# Nanobody variants against PqqD

The target is the pyrroloquinoline quinone biosynthesis peptide chaperone PqqD, from Cyanophyceae.

Target sequence: MIEEERVYYLDNLGFASGVRLHWSTARQQHWLLFPEGALFLNPTAVAILSICDGYRSFTAISQILSSQFCDVDINQVQNLLLQMLKRGLLINKTP

Starting nanobody, numbered sequentially along the chain: EVQLVESGGGLVQAGGSLRLSCAASGFTVGSNTVGWYRQAPGKQRVVVASISSLIGGFYSNSVKGRFTISRDNAKNTVYLQMNSLKPEDTAVYYCAKKEITTRGLKLSRFHYWGQGTQVTVSS

A model of the two together, with the target as the first chain:
Amino acid sequence: MIEEERVYYLDNLGFASGVRLHWSTARQQHWLLFPEGALFLNPTAVAILSICDGYRSFTAISQILSSQFCDVDINQVQNLLLQMLKRGLLINKTP
Amino acid sequence: EVQLVESGGGLVQAGGSLRLSCAASGFTVGSNTVGWYRQAPGKQRVVVASISSLIGGFYSNSVKGRFTISRDNAKNTVYLQMNSLKPEDTAVYYCAKKEITTRGLKLSRFHYWGQGTQVTVSS
């Protein structure tokens, strides 16, 4: 059962309006906050989302992550970004 | 075959607690996205919380701070700890595996559902 099928672009990703990355001192955890709810984030998800500034290609994101971490799984990075786009939490910012 | 079996529902007074369990077979909960959904009478089924190794997890605003999702990979089971229960939490609670398939930049998703467990919170 396929609920939805779309083609997404992974360039120039940034947070949609009303979406923000938040450090919770009480929980000692990063959260992504948005009107419908909140995500608590793994350290890997924080690293990826923190470099989504609206100006980077997927290649640039991949390069940055590979320079900072060992054994980066590019398919998992792509999958995370696609899921954020599907949820409307990331959008393509340019132009 | 993918199967999800919910348990732990029941009748509880407002302010009380329940712990729901979702025993999974046919896949490993630690490598997949598994979530809890609820459906109140006459309403649509809505997501309550989910857990994923890729992202972390999700809580809807209505349960944040009161509910905790967790998993036990050795038992292949996902839990929902529900504290400070309110009458508006009354619903059938479903466990679901969300399967996400990517081919290039195409994303498709679908759910495998459990049978549900009734939670009733009396005032």

All structures and effects on binding described here are computed predictions, so they may be mistaken.

1. Gly104Arg and Leu105His go into CDR3 together, and the mutant scores far below its parent, the starting design. In the parent, the Gly104 backbone hydrogen-bonds to target Gln78, while Leu105 pairs its backbone with target Tyr8 and rests against Tyr8 and Leu10. The mutant cannot be placed reliably on the target. Crowding at 104 or a more polar side chain at 105 could be responsible, but the effects cannot be separated.

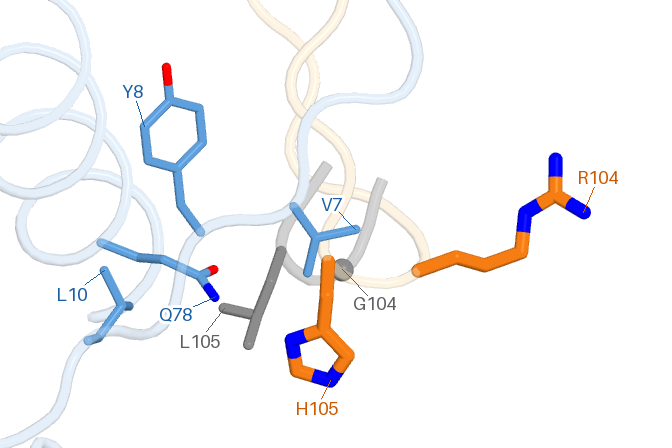
Gly104Arg and Leu105His, with old side chains in gray, new ones in orange, and target Val7, Tyr8, Leu10 and Gln78 in blue. Throughout, dashed lines are the polar contacts of just the one model drawn; the text follows the consensus of the predictions, so the two can differ.

2. Lys106Arg, in CDR3, leaves predicted affinity essentially unchanged. Like lysine, arginine lies against target Glu5 and Val7 and forms a salt bridge with Glu5, so either long, positive side chain seems to serve. A hydrogen bond from binder His111 to target Glu3 disappears without evident net cost. The parent keeps Lys106.

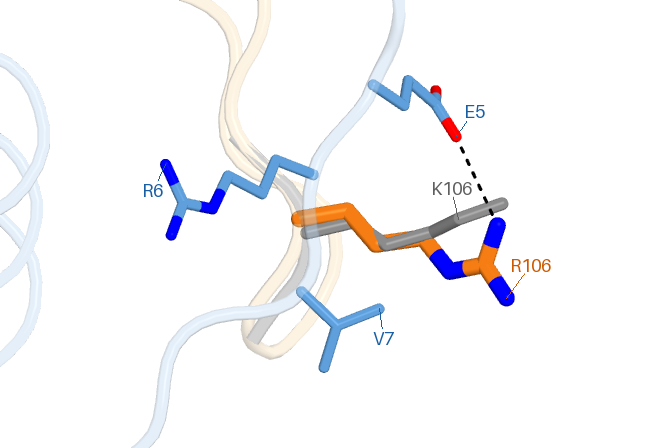
Lys106Arg beside target Glu5, Arg6 and Val7.

3. With Gly56Leu, in CDR2, predicted affinity falls steeply. The glycine only grazes target Phe40 and Asn42, and the mutant has no dependable bound structure to inspect. Its binder neighbors, Ile55 and Gly57, both hydrogen-bond to the target's backbone, so glycine's small size or flexibility may be what lets this stretch fit.

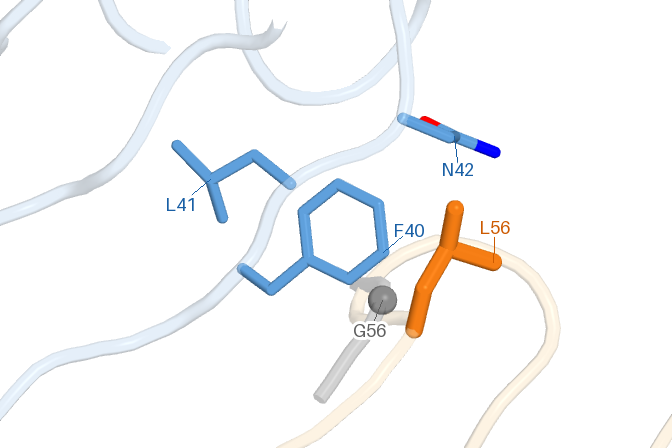
Gly56Leu with target Phe40, Leu41 and Asn42.

4. Gly57Tyr, at the next CDR2 position, is far superior by the score. The backbone hydrogen bond with target Phe40 survives, while the new side chain lies against target Phe40 and Gln29 and hydrogen-bonds to Arg27 and Gln29. Nearby, binder Ile55 and Phe58 pick up target Leu39 and Glu36, respectively, as binder Tyr59 and Lys64 lose Trp31 and Ala38. The gain plausibly comes from covering surface that glycine leaves bare without disturbing the backbone pairing. This mutant becomes the parent.

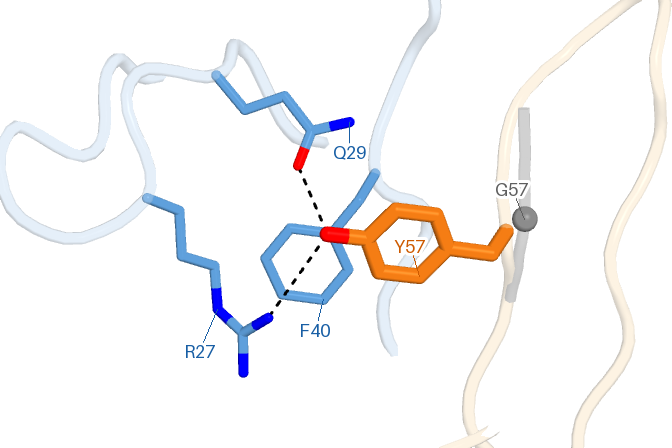
Gly57Tyr among target Arg27, Gln29 and Phe40.

5. The CDR3 swap Ser108Lys scores below the new parent. Serine hydrogen-bonds to target Glu5, whereas lysine forms a salt bridge with target Glu3. Meanwhile, the flanking binder residues Leu107 and Arg109 lose their backbone hydrogen bonds to target Arg6 and Glu3, and binder His111 stops packing against Glu3. The salt bridge apparently does not repay the disruption of backbone pairing.

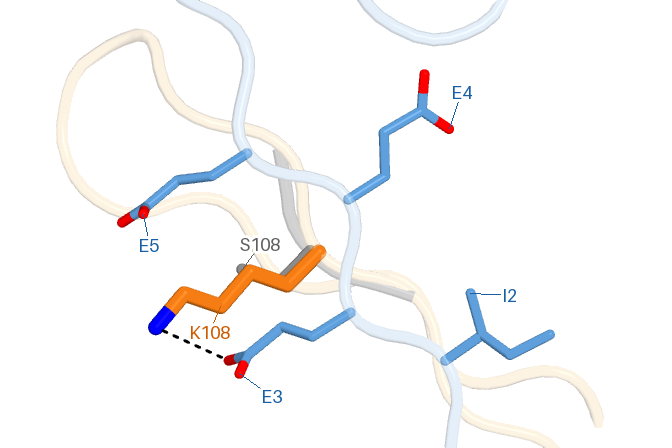
Ser108Lys alongside target Ile2, Glu3, Glu4 and Glu5.

6. Phe58Arg, in CDR2, is far inferior by the score. The parent's ring nestles against target Phe34, Glu36, Gly37 and Ala38, but no trustworthy placement emerges for the mutant. A flexible, charged side chain is probably a poor substitute for a flat, nonpolar ring on this patch.

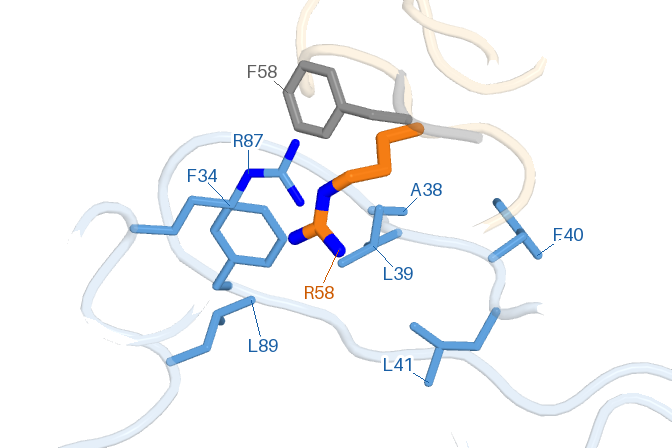
Phe58Arg overlaid on the parent's pose, with target residues including Phe34, Ala38, Leu39 and Arg87.

7. Phe58Tyr adds a hydroxyl to the same ring, and predicted affinity falls sharply. Tyrosine still meets target Phe34 and Gly37, but touches Leu39 in place of Glu36 and Ala38. That modest shift does not explain so large a loss. The site may accommodate a polar hydroxyl poorly, a reminder that even conservative swaps can be costly.

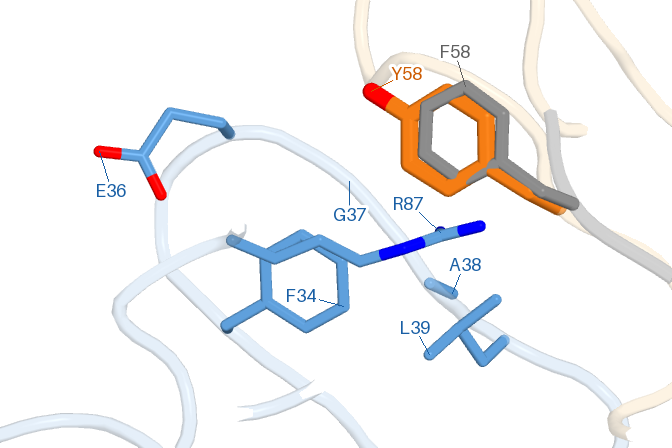
Phe58Tyr with target Phe34, Glu36 through Leu39, and Arg87.

8. Combining Tyr57Gly in CDR2 with Leu107Ile in CDR3 gives a mutant that scores far below the parent. Its bound position is uncertain. The first swap removes the side chain that helps in mutant 4, which could be explanation enough. The second moves a branch closer to the backbone at a residue that pairs with target Arg6 and contacts Tyr8 and Leu82, but its own effect is unknown.

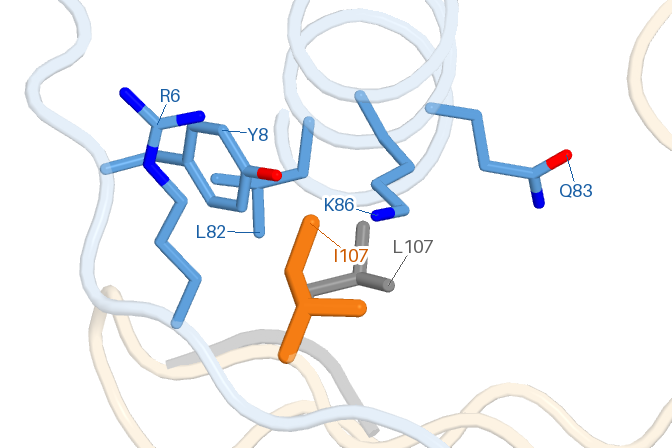
Leu107Ile near target Arg6, Tyr8, Leu82, Gln83 and Lys86.

9. Leu105Met and His111Lys, both in CDR3, are together inferior by the score. Methionine preserves the backbone bond to target Tyr8 and the contact with Leu10, but no longer packs against Tyr8. Lysine exchanges histidine's hydrogen bond to target Glu3 for a salt bridge, and binder Lys106 loses its packing against target Glu5. Either swap could account for the decline, and neither is kept.

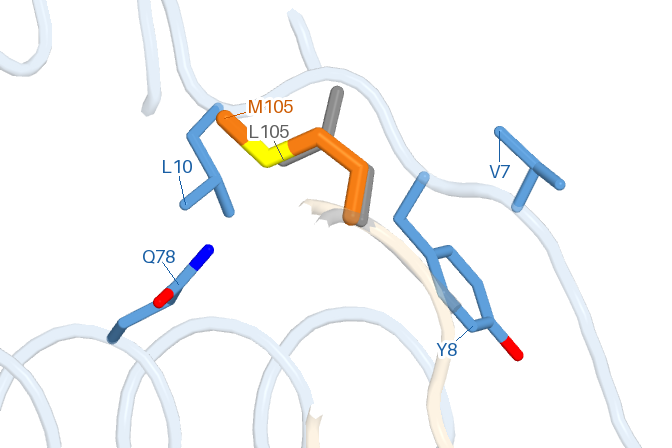
Leu105Met beside target Val7, Tyr8, Leu10 and Gln78.

10. With Arg109Thr, in CDR3, predicted affinity rises. Arginine forms a salt bridge with target Glu4 but also brings its positive charge close to target Lys86. Threonine gives up the bridge, keeps the backbone hydrogen bond with target Glu3 and also pairs with the Glu4 backbone. Binder Lys98 no longer sits close to target Arg87, either. Less repulsion and better backbone pairing probably outweigh the lost bridge. The parent now carries Tyr57 and Thr109.

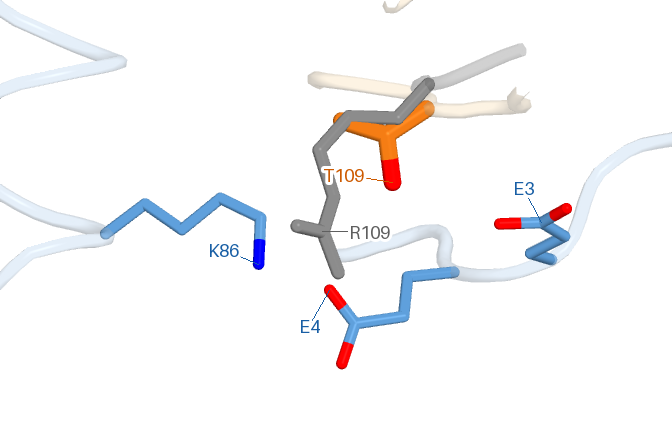
Arg109Thr with target Glu3, Glu4 and Lys86.

11. Tyr59Asp in CDR2 plus Leu107Phe in CDR3 scores far below this parent. Tyr59 pairs with the backbone of target Ala38 and leans on Phe40, while Leu107 fits among target Tyr8, Leu82, Gln83 and Lys86. The mutant's complex is too uncertain to supply new contacts. Aspartate may forfeit aromatic packing, phenylalanine may be too bulky, or both.

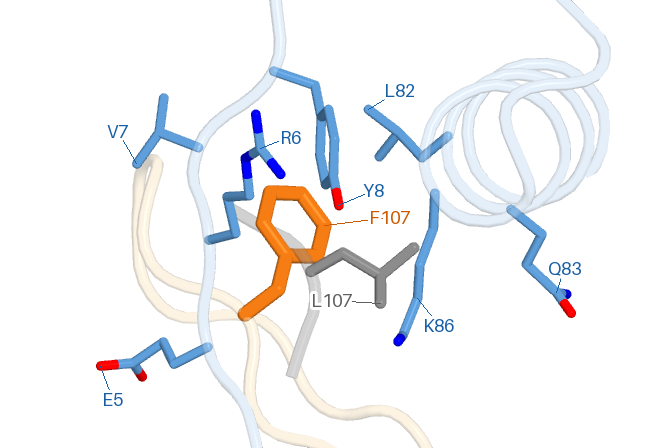
Leu107Phe superimposed on the parent's pose, with target residues including Tyr8, Leu82, Gln83 and Lys86.

12. Leu54Asn in CDR2 and Leu107Gln in CDR3 replace leucines with amides, and predicted affinity falls a long way. Leu54 lies against Gln76, Asn79 and Leu80 of a target helix; asparagine hydrogen-bonds to Gln76 and Asn79 but abandons Leu80. Gln107 retains target Arg6, Tyr8 and Leu82 as partners while losing Gln83 and Lys86. The pair suggests that new hydrogen bonds, which must compete with water, do not make up for nonpolar packing along this helix.

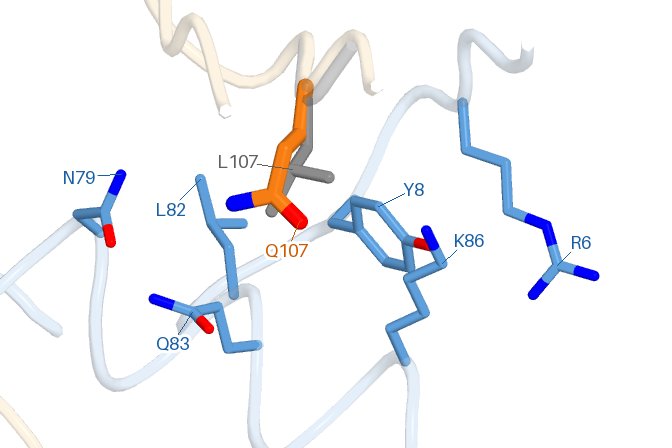
Leu107Gln among target Arg6, Tyr8, Asn79, Leu82, Gln83 and Lys86.

13. The mutant with Tyr57Glu in CDR2 and Thr109Ile in CDR3 is far inferior by the score. In the current parent, Tyr57 packs against target Phe40 without its earlier side-chain hydrogen bonds. Glutamate trades that packing for a salt bridge to target Arg27, and isoleucine adds contact with target Lys86. Both keep their backbone bonds. Elsewhere, binder Phe58 loses target Glu36 and Ala38, binder His111 loses its backbone bond to target Glu3, and binder Lys98 again approaches target Arg87. These indirect changes may matter, though neither swap can be singled out.

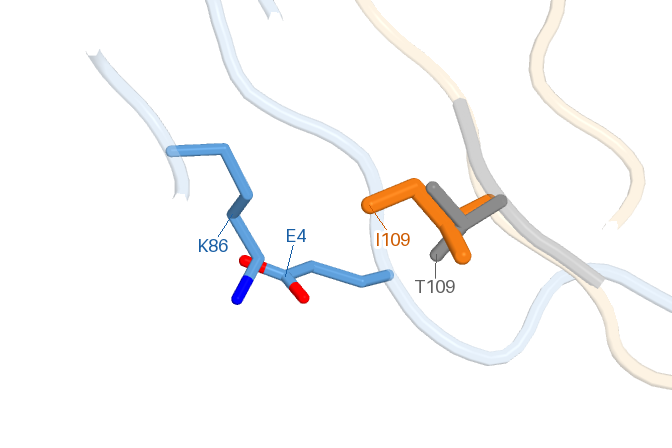
Thr109Ile near target Glu4 and Lys86.

14. His111Ala trims a CDR3 side chain and scores below the parent. Histidine hydrogen-bonds to target Glu3 through both backbone and side chain, whereas alanine merely touches it. Binder Ser108 and Phe110 also lose contact with target Ile2 and Glu3, respectively. Although binder Lys98 gains a salt bridge to Glu3, histidine seems better at holding the target's N-terminal segment in place.

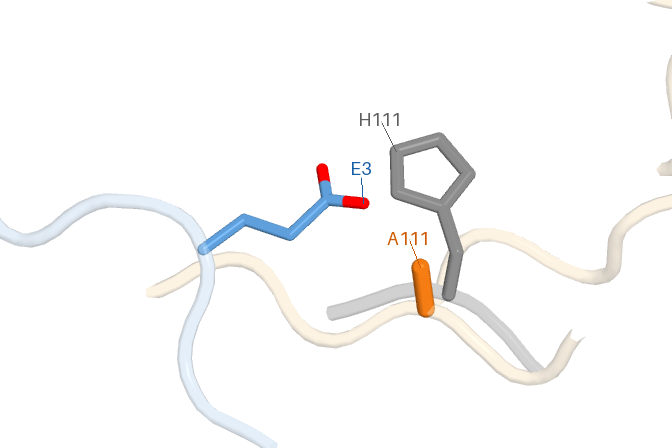
His111Ala next to target Glu3.

15. When Phe58Val in CDR2 accompanies His111Arg in CDR3, predicted affinity falls heavily. The swaps remove both the ring that meets target Phe34 and the histidine that bonds to target Glu3, and the mutant has no convincing docked arrangement. Valine may be too short to cover the ring's patch, but since single swaps at both positions are costly, the blame stays unresolved.

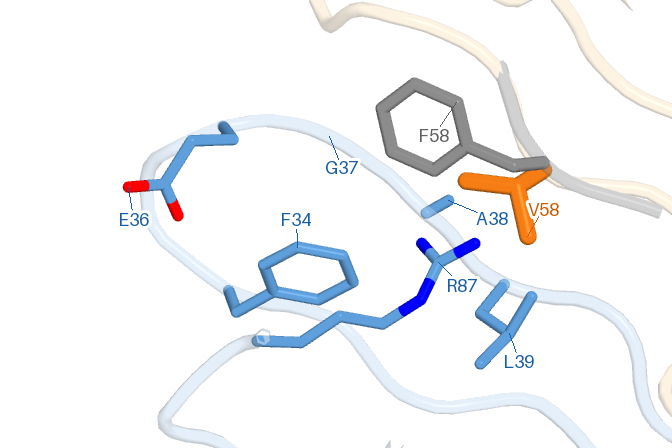
Phe58Val placed on the parent's pose, with target Phe34, Glu36 through Leu39, and Arg87.

16. Phe58Tyr, now paired with His111Asp, scores far below the parent. Tyrosine contacts target Phe34 and Gly37 through Leu39 and hydrogen-bonds to the Glu36 backbone. Aspartate leaves target Glu3, perhaps repelled by its negative charge, and pairs with the Ile2 backbone, while binder Thr109 loses its backbone bond to Glu3. Because Phe58Tyr alone causes a large loss in mutant 7, aspartate's share is unclear.

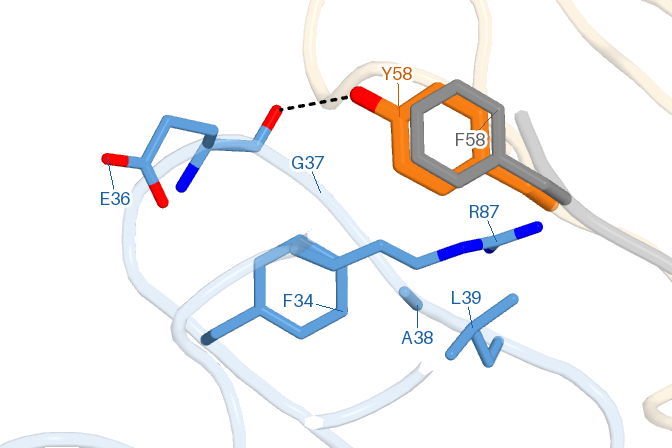
Phe58Tyr beside target Phe34, Glu36, Gly37, Ala38, Leu39 and Arg87.

17. Tyr57Glu in CDR2 together with Lys98Glu in CDR3 is superior by the score. Glu57 keeps the backbone bond to target Phe40 but lacks tyrosine's packing, and this time shows no salt bridge to Arg27. Lys98 has no consistent partner in the parent, and Glu98 only brushes target Lys86, so direct contacts do not explain the gain. A negative charge may suit the neighborhood of target Lys86 and Arg87. The contrast with mutant 13 fits that idea, but the two also differ at 109, and Lys98Glu is never tested alone. Both swaps are kept.

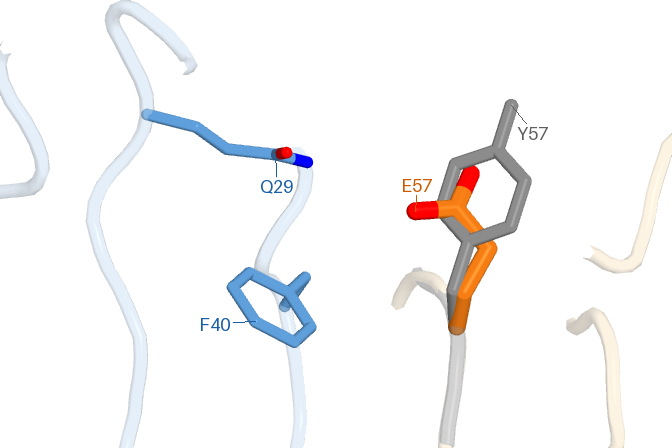
Tyr57Glu with target Gln29 and Phe40.

Mutant 17 is the best of the series and scores far above the starting nanobody, from which it differs by Gly57Glu, Lys98Glu and Arg109Thr. Its interface is predicted with confidence.

Final sequence: EVQLVESGGGLVQAGGSLRLSCAASGFTVGSNTVGWYRQAPGKQRVVVASISSLIGEFYSNSVKGRFTISRDNAKNTVYLQMNSLKPEDTAVYYCAKEEITTRGLKLSTFHYWGQGTQVTVSS

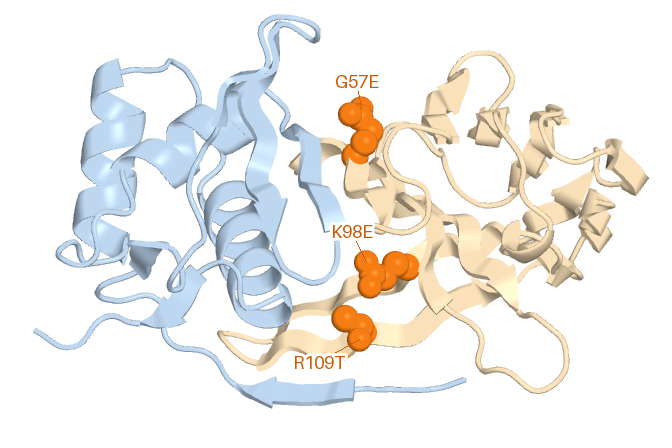
The whole final complex, with the target in pale blue, the binder in pale orange, and side chains that differ from the start as orange spheres.

The predictions favor a binder that pairs its backbone with two stretches of PqqD. In CDR2, residues 55, 57 and 59 bond to target Asn42, Phe40 and Ala38. In CDR3, residues 105, 107 and 109 bond to target Tyr8, Arg6 and Glu4. Within this frame, single swaps support keeping glycine at binder position 56, phenylalanine at 58, serine at 108 and histidine at 111, while 106 accepts lysine or arginine opposite target Glu5. Nonpolar leucines at binder positions 54, 105 and 107 and an aromatic ring at 59 also appear preferred, although that evidence comes only from paired swaps.

At binder position 57, the predictions favor tyrosine over glycine, and glutamate does well in the company of Glu98 and Thr109. Near target Lys86 and Arg87, they lean toward less positive charge on the binder, with neutral threonine at 109 and, more tentatively, glutamate at 98. They disfavor bulk at 56, added polarity at 58, and new salt bridges or hydrogen bonds that come at the expense of backbone pairing or nonpolar packing.